The target is the TFIIS N-terminal domain of transcription factor IWS1 from Cryptococcus neoformans var. neoformans serotype D.

Target sequence: EAVKRWLEPLPDKSLPSVGIQKAIFEVLPKMDLDTTTLKECRLGPIVLFYTKTKRVTPAINRQADALVQAWSRPIIKR

Starting minibinder sequence: SNSVAKLKPSSDSDVMLVALFNVIPDFMKRDPKNEDVKRLLIKFLRLFIADENLKEDFRRVAREQLEMVKSN

In silico complex, binder last:
């Protein structure tokens, strides 16, 4: 019970600066992260939050959405 | 040992930073010759080091990773 409370997020959900947000979404798609790495580091839920939140600019929403799409796309043989 | 494992995230931005710090060394081992991504990682890490709101232990880890990226 007490451990569960420590794992719950605090009410203060501060976000990094816009410049940091832009840098993050510029570098992540170029790092060629595989599904195993994404699952282990839990980047998926974080980026998904950035696609939905109104606390960032529409440009950041679109960059996050493009990244989720790229990460969700399976290896597709043409 | 692993300085990233000692970090205590308390916000959503902290959690994101920990996740990023965990993947950077693995990427540098897999693709050390990727100069475009190295340049972006250096830019990214410098922004965090310069952020006065960043916790001291997070800044220290960012500086350690910056040196690792620069030396490859």
């Amino acid at each position: 019970e007490a451990v569960k409370r420590w794992l719950e997020p605090l009410p203060d959900k501060s976000l990094p600066s816009v410049g940091i947000q832009k840098a993050i979404f510029e570098v992540l798609p170029k790092m060629d992260l595989d599904t195993t790495t994404l699952k282990e580091c839990r980047l998926g839920p974080i980026v998904l939050f950035y696609t939905k939140t109104k606390r960032v600019t529409p440009a950041i929403n679109r960059q996050a959405d493009a990244l989720v799409q790229a990460w969700s796309r399976p290896i597709i043989k043409r | 040992s692993n300085s990233v494992a000692k970090l205590k995230p308390s916000s959503d931005s902290d959690v994101m930073l920990v996740a990023l710090f965990n993947v950077i060394p693995d990427f540098m081992k897999r693709d050390p010759k990727n100069e475009d991504v190295k340049r972006l990682l250096i830019k990214f890490l410098r922004l965090f080091i310069a952020d006065e709101n960043l916790k001291e232990d997070f800044r220290r880890v960012a500086r350690e990773q910056l040196e690792m990226v620069k030396s490859n």

All structures and effects on binding described here are computed, not measured.

The first variant combines p.Ser10Trp in a binder loop with p.Met16Ile and p.Ala19Phe in helix 1. Its parent, the starting design, has no reliable placement on the target, so the old residues have no assignable contacts. The result is a predicted loss. The variant cannot be placed either, leaving the cause unknown.

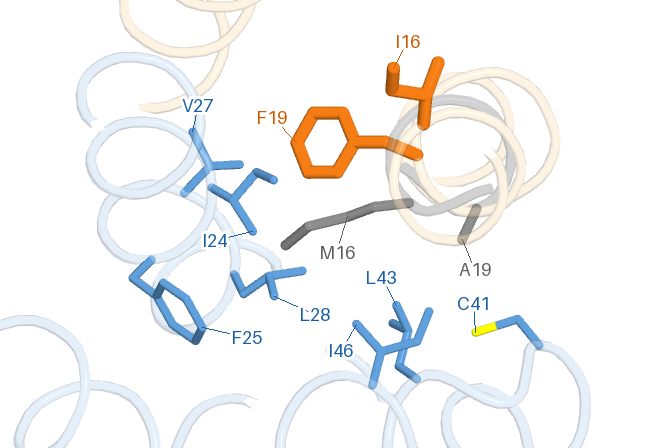
Substitutions p.Ala19Phe and p.Met16Ile are shown with target Ile24, Leu43 and Ile46, with old side chains gray, new ones orange and target residues blue. Throughout, dashed lines are the polar contacts of just the one model drawn; the discussion ignores those that don't recur across predictions.

Next, p.Val23Gln puts a polar amide in place of a hydrophobic helix 1 residue whose partners are unknown. It is inferior by the score, and no dependable model of the complex explains why.

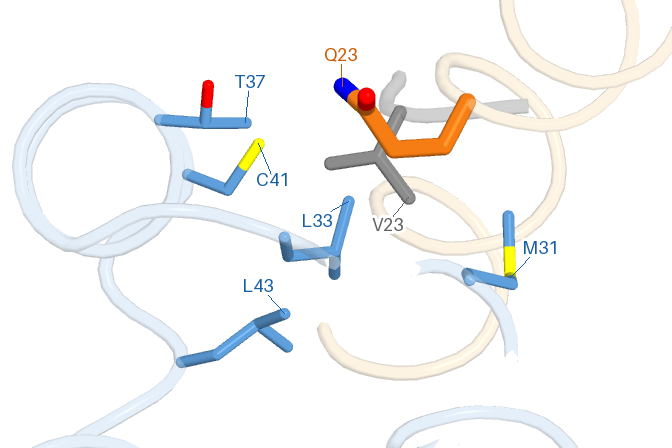
Substitution p.Val23Gln is shown with target Met31, Leu33 and Cys41.

In helix 2 of the same unplaced parent, p.Leu40Lys introduces a positive charge. This is expected to reduce affinity. The binding mode remains unresolved.

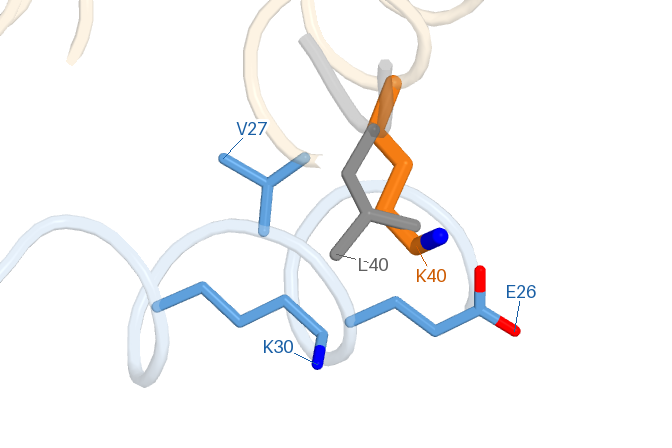
Target Glu26, Val27 and Lys30 are drawn with p.Leu40Lys.

The loop substitutions p.Ser10Val and p.Ser11His come with p.Leu41Ile in helix 2, again without known contacts. Together they give a predicted loss, with no trustworthy interface to interpret.

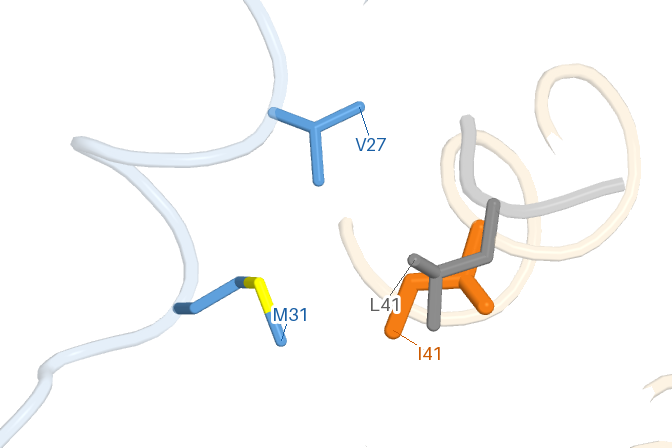
Substitution p.Leu41Ile appears with target Val27 and Met31.

Another variant of the starting design carries p.Ala19Ser and p.Leu20Ile in helix 1 and p.Phe48Ile in helix 2. It brings a large predicted gain and becomes the parent. The binder now has a defined position: its Ser19 hydrogen-bonds to the backbone of target Cys41 and lies against that residue and target Leu43. Binder Ile20 meets target Ile24, and binder Ile48 meets target Ile20. The isoleucines may fit this aliphatic surface better, but no substitution can be credited alone.

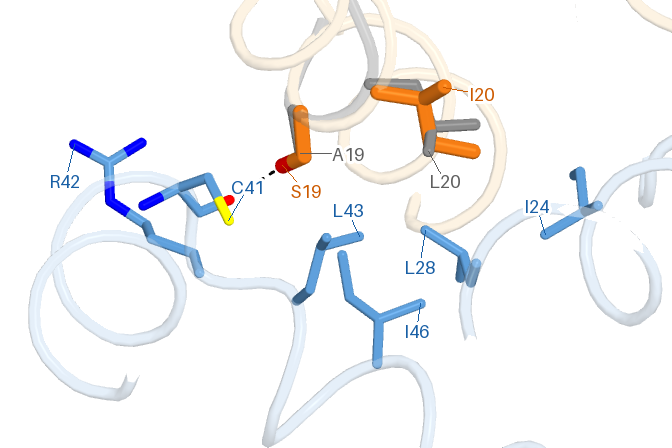
Substitutions p.Ala19Ser and p.Leu20Ile are shown with target Ile24, Cys41 and Leu43.

The following variant has p.Ser13Thr and p.Ile20His in helix 1 and p.Leu40Tyr in helix 2. In the parent, Ser13 rests on target Leu15 and Pro16, Ile20 on target Ile24, and Leu40 on target Glu26, Val27 and Lys30. The variant is far inferior by the score and can no longer be placed reliably. A polar histidine on a hydrophobic patch, or crowding by tyrosine, could be responsible.

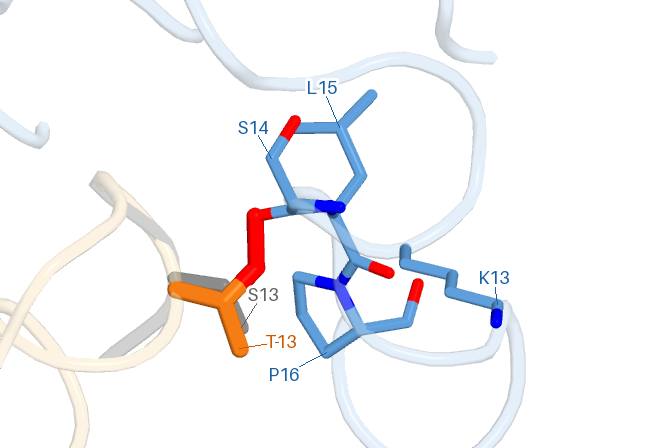
Substitution p.Ser13Thr is drawn beside target Lys13 through Pro16.

Substitution p.Val15Glu replaces a helix 1 valine that contacts target Ile46. Predicted affinity is essentially unchanged, and the parent stays. The glutamate only grazes target Arg42 and Ile46. Binder Asp12 gains a salt bridge to target Arg42, but binder Val23 loses target Met31 and Cys41, and binder Asp57 nears the like-charged target Glu1. These effects may cancel.

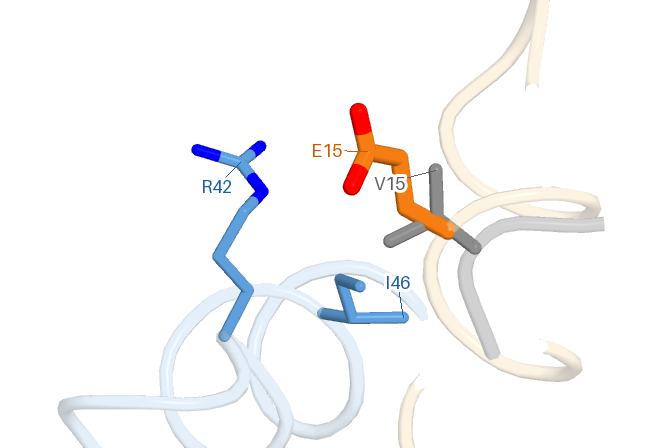
Target Arg42 and Ile46 are shown with p.Val15Glu.

Aromatic residues enter helix 1 through p.Met16Phe, p.Val23Trp and p.Arg30Trp. The parent's Met16 sits among target Ile24, Phe25, Ile46 and Tyr50, its Val23 touches target Met31, Leu33 and Cys41, and its Arg30 hydrogen-bonds to the backbone of target Met31. A large predicted loss follows, and the binder's position becomes uncertain. The rings may be too bulky for these sites, and tryptophan is unlikely to reproduce the arginine's bond.

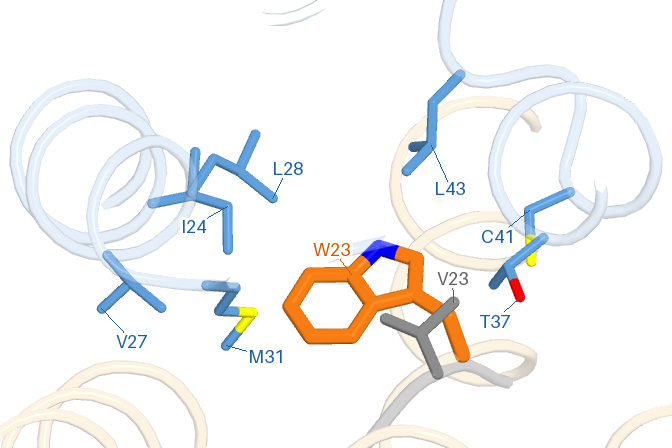
Substitution p.Val23Trp appears with target Leu28, Met31, Cys41 and Leu43.

Substitution p.Asp26Arg reverses the charge of a helix 1 residue that has no lasting contact with the target. It is expected to enhance affinity and is carried forward. Binder Arg26 lies against target Glu40 and Cys41 and forms a salt bridge with the glutamate. A long, positive side chain probably suits this acidic spot better than a short, negative one. Nearby packing also shifts, with binder Ile20 moving from target Ile24 to Leu28 and binder Val23 reaching target Leu43.

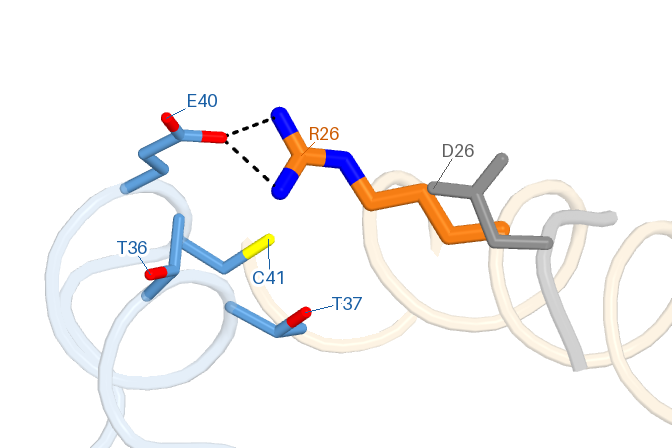
Substitution p.Asp26Arg is shown with target Thr37, Glu40 and Cys41.

The new parent receives p.Asn22Ile and p.Phe27Tyr in helix 1 and p.Leu47Trp in helix 2. The old residues touch target Cys41, Met31 and Ile20, respectively. By the score, this variant is inferior. Binder Ile22 only brushes target Cys41, Tyr27 keeps target Met31, and Trp47 covers target Gly19 and Ile20. Binder Ser13 loses its backbone hydrogen bond to target Ser14 and its contact with target Pro16, so a looser hold on that loop may outweigh the tryptophan's added reach.

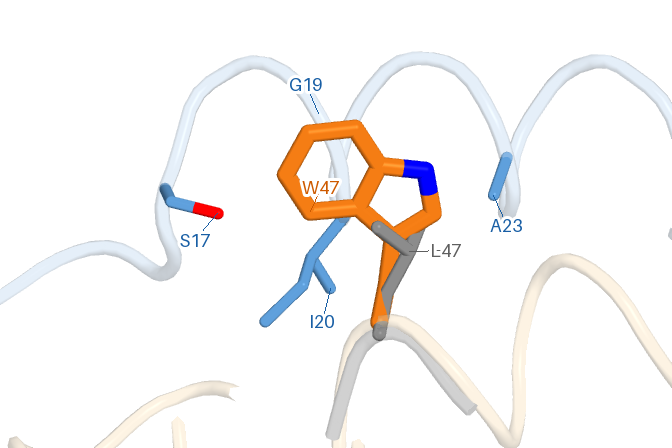
Target Gly19, Ile20 and Ala23 are drawn with p.Leu47Trp.

The next set is p.Ser10Tyr, p.Val15Met and p.Ser19Gly. In the parent, Ser10 skims target Pro11 and Asp12, Val15 contacts target Ile46, and Ser19 engages target Cys41 and Leu43. The combination is expected to reduce affinity. Binder Tyr10 finds no steady partner, Met15 retains target Ile46, and Gly19 hardly reaches the target. Glycine may leave a gap and destabilize the helix, though its effect is not isolated.

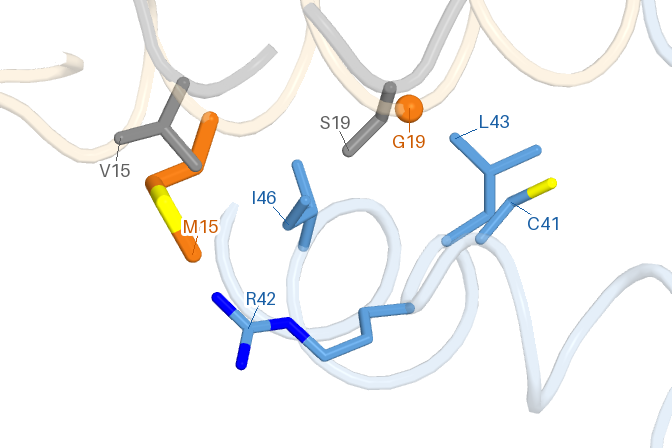
Substitutions p.Ser19Gly and p.Val15Met appear with target Cys41, Leu43 and Ile46.

Helix 2 takes p.Leu41Trp, p.Lys43Asp and p.Phe44Arg together. The parent's Leu41 contacts target Val27 and Met31, its Lys43 forms a salt bridge with target Glu26, and its Phe44 covers target Ile20, Ala23 and Ile24. The predicted loss is large, and no reliable complex remains. Plausibly, aspartate repels the glutamate, arginine forces a charge onto a hydrophobic patch, and tryptophan crowds its site.

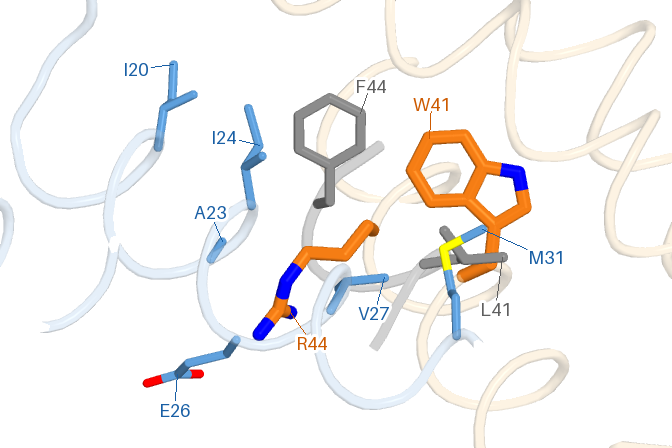
Substitutions p.Phe44Arg and p.Leu41Trp are shown with target Ile20, Ile24, Val27 and Met31.

Another variant joins p.Asp12Pro in helix 1, p.Phe44Leu in helix 2 and p.Leu54Val in a loop. Beforehand, binder Asp12 touches target Lys13, Phe44 covers the same hydrophobic patch, and Leu54 grazes target Ile20. This variant is superior by the score and becomes the parent. Binder Pro12 contacts target Lys13 and Leu15, Leu44 keeps target Ala23 and Ile24, and Val54 stays peripheral. Binder Ile20 regains target Ile24, while binder Leu47 loses target Ile20. Proline may steady the start of the helix and leucine may allow a closer fit, but their contributions cannot be separated.

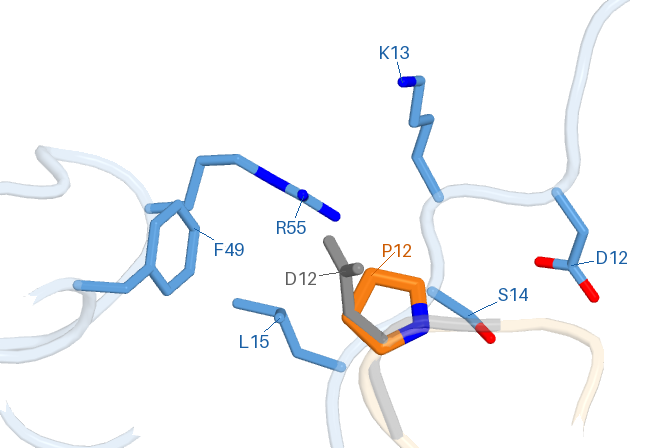
Target Lys13, Ser14 and Leu15 are shown with p.Asp12Pro.

Substitutions p.Val4Ile and p.Ser10Thr lie in the N-terminal loop, and p.Lys70Leu lies in helix 3. Of the old residues, only Ser10 reaches the target, lightly touching target Asp12. The score is about level, so the parent is retained. Binder Thr10 keeps the light contact, and binder Leu41 loses target Met31. The substituted sites are probably too peripheral to matter much.

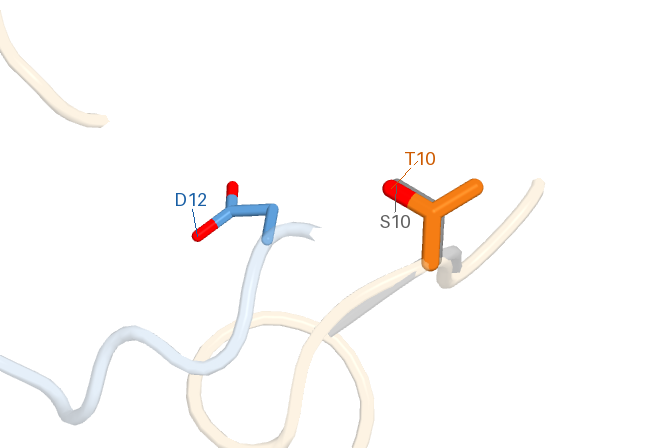
Substitution p.Ser10Thr is drawn with target Asp12.

The parent next receives p.Lys8Val, p.Ser19Ala and p.Val54Thr. Its loop residue Lys8 has no steady partner, Ser19 bonds to the backbone of target Cys41 and touches target Leu43, and Val54 skims target Ile20. No clear change in affinity is predicted, and the set is not kept. Binder Ala19 lacks the hydrogen bond but still contacts target Leu43, while the loop residues gain nothing. This suggests that a small side chain filling the space matters more than the hydroxyl.

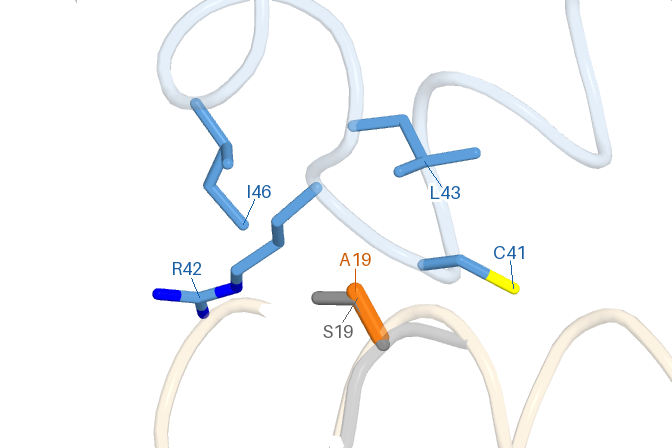
Substitution p.Ser19Ala appears with target Cys41 and Leu43.

On its own, p.Ser13Thr replaces a serine that bonds backbone to backbone with target Ser14 and rests on target Leu15 and Pro16. The predicted effect is neutral, and the parent stands. Threonine keeps the backbone bond and adds hydrogen bonds to target Ser14 and Leu15, which may merely replace bonds to water. The earlier loss involving this substitution therefore more likely reflects p.Ile20His, p.Leu40Tyr or both.

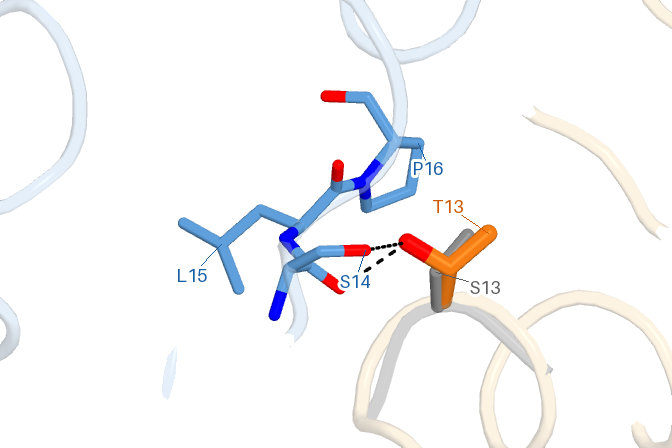
Target Ser14, Leu15 and Pro16 are drawn with p.Ser13Thr.

The best design overall carries p.Asp12Pro, p.Ala19Ser, p.Leu20Ile, p.Asp26Arg, p.Phe44Leu, p.Phe48Ile and p.Leu54Val. It is far superior to the start by the score, and its interface is modelled with confidence.

Final sequence: SNSVAKLKPSSPSDVMLVSIFNVIPRFMKRDPKNEDVKRLLIKLLRLIIADENVKEDFRRVAREQLEMVKSN

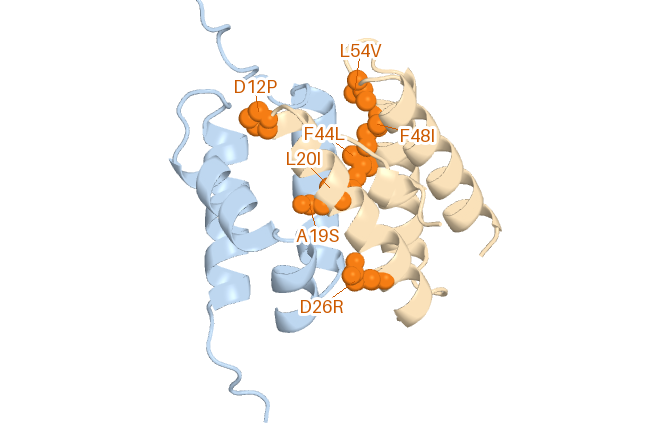
The final complex is shown with the target pale blue, the binder pale orange and side chains that differ from the start as orange spheres.

The predictions favor a binder that lays medium-sized hydrophobic side chains against the target's helices. In helix 1, binder Met16, Ile20 and Val23 cover target Ile24, Leu28, Met31, Leu43 and Ile46, beside a small serine or alanine at binder position 19. In helix 2, binder Leu40, Leu41, Leu44 and Ile48 follow the target surface from Ile20 to Met31.

Around this core, the favored design pairs positive charges with acidic residues: binder Arg26 with target Glu40, the only gain traced to a single substitution, and binder Lys43 with target Glu26. Binder Arg30 bonds to the target backbone at Met31 and Asp32, while binder Pro12 and a serine or threonine at position 13 hold the target loop from Lys13 to Pro16.

The predictions disfavor added aromatic bulk or polar and charged replacements at the hydrophobic core positions, glycine at binder position 19, and an acid at binder position 43, although most of this evidence comes from combined substitutions.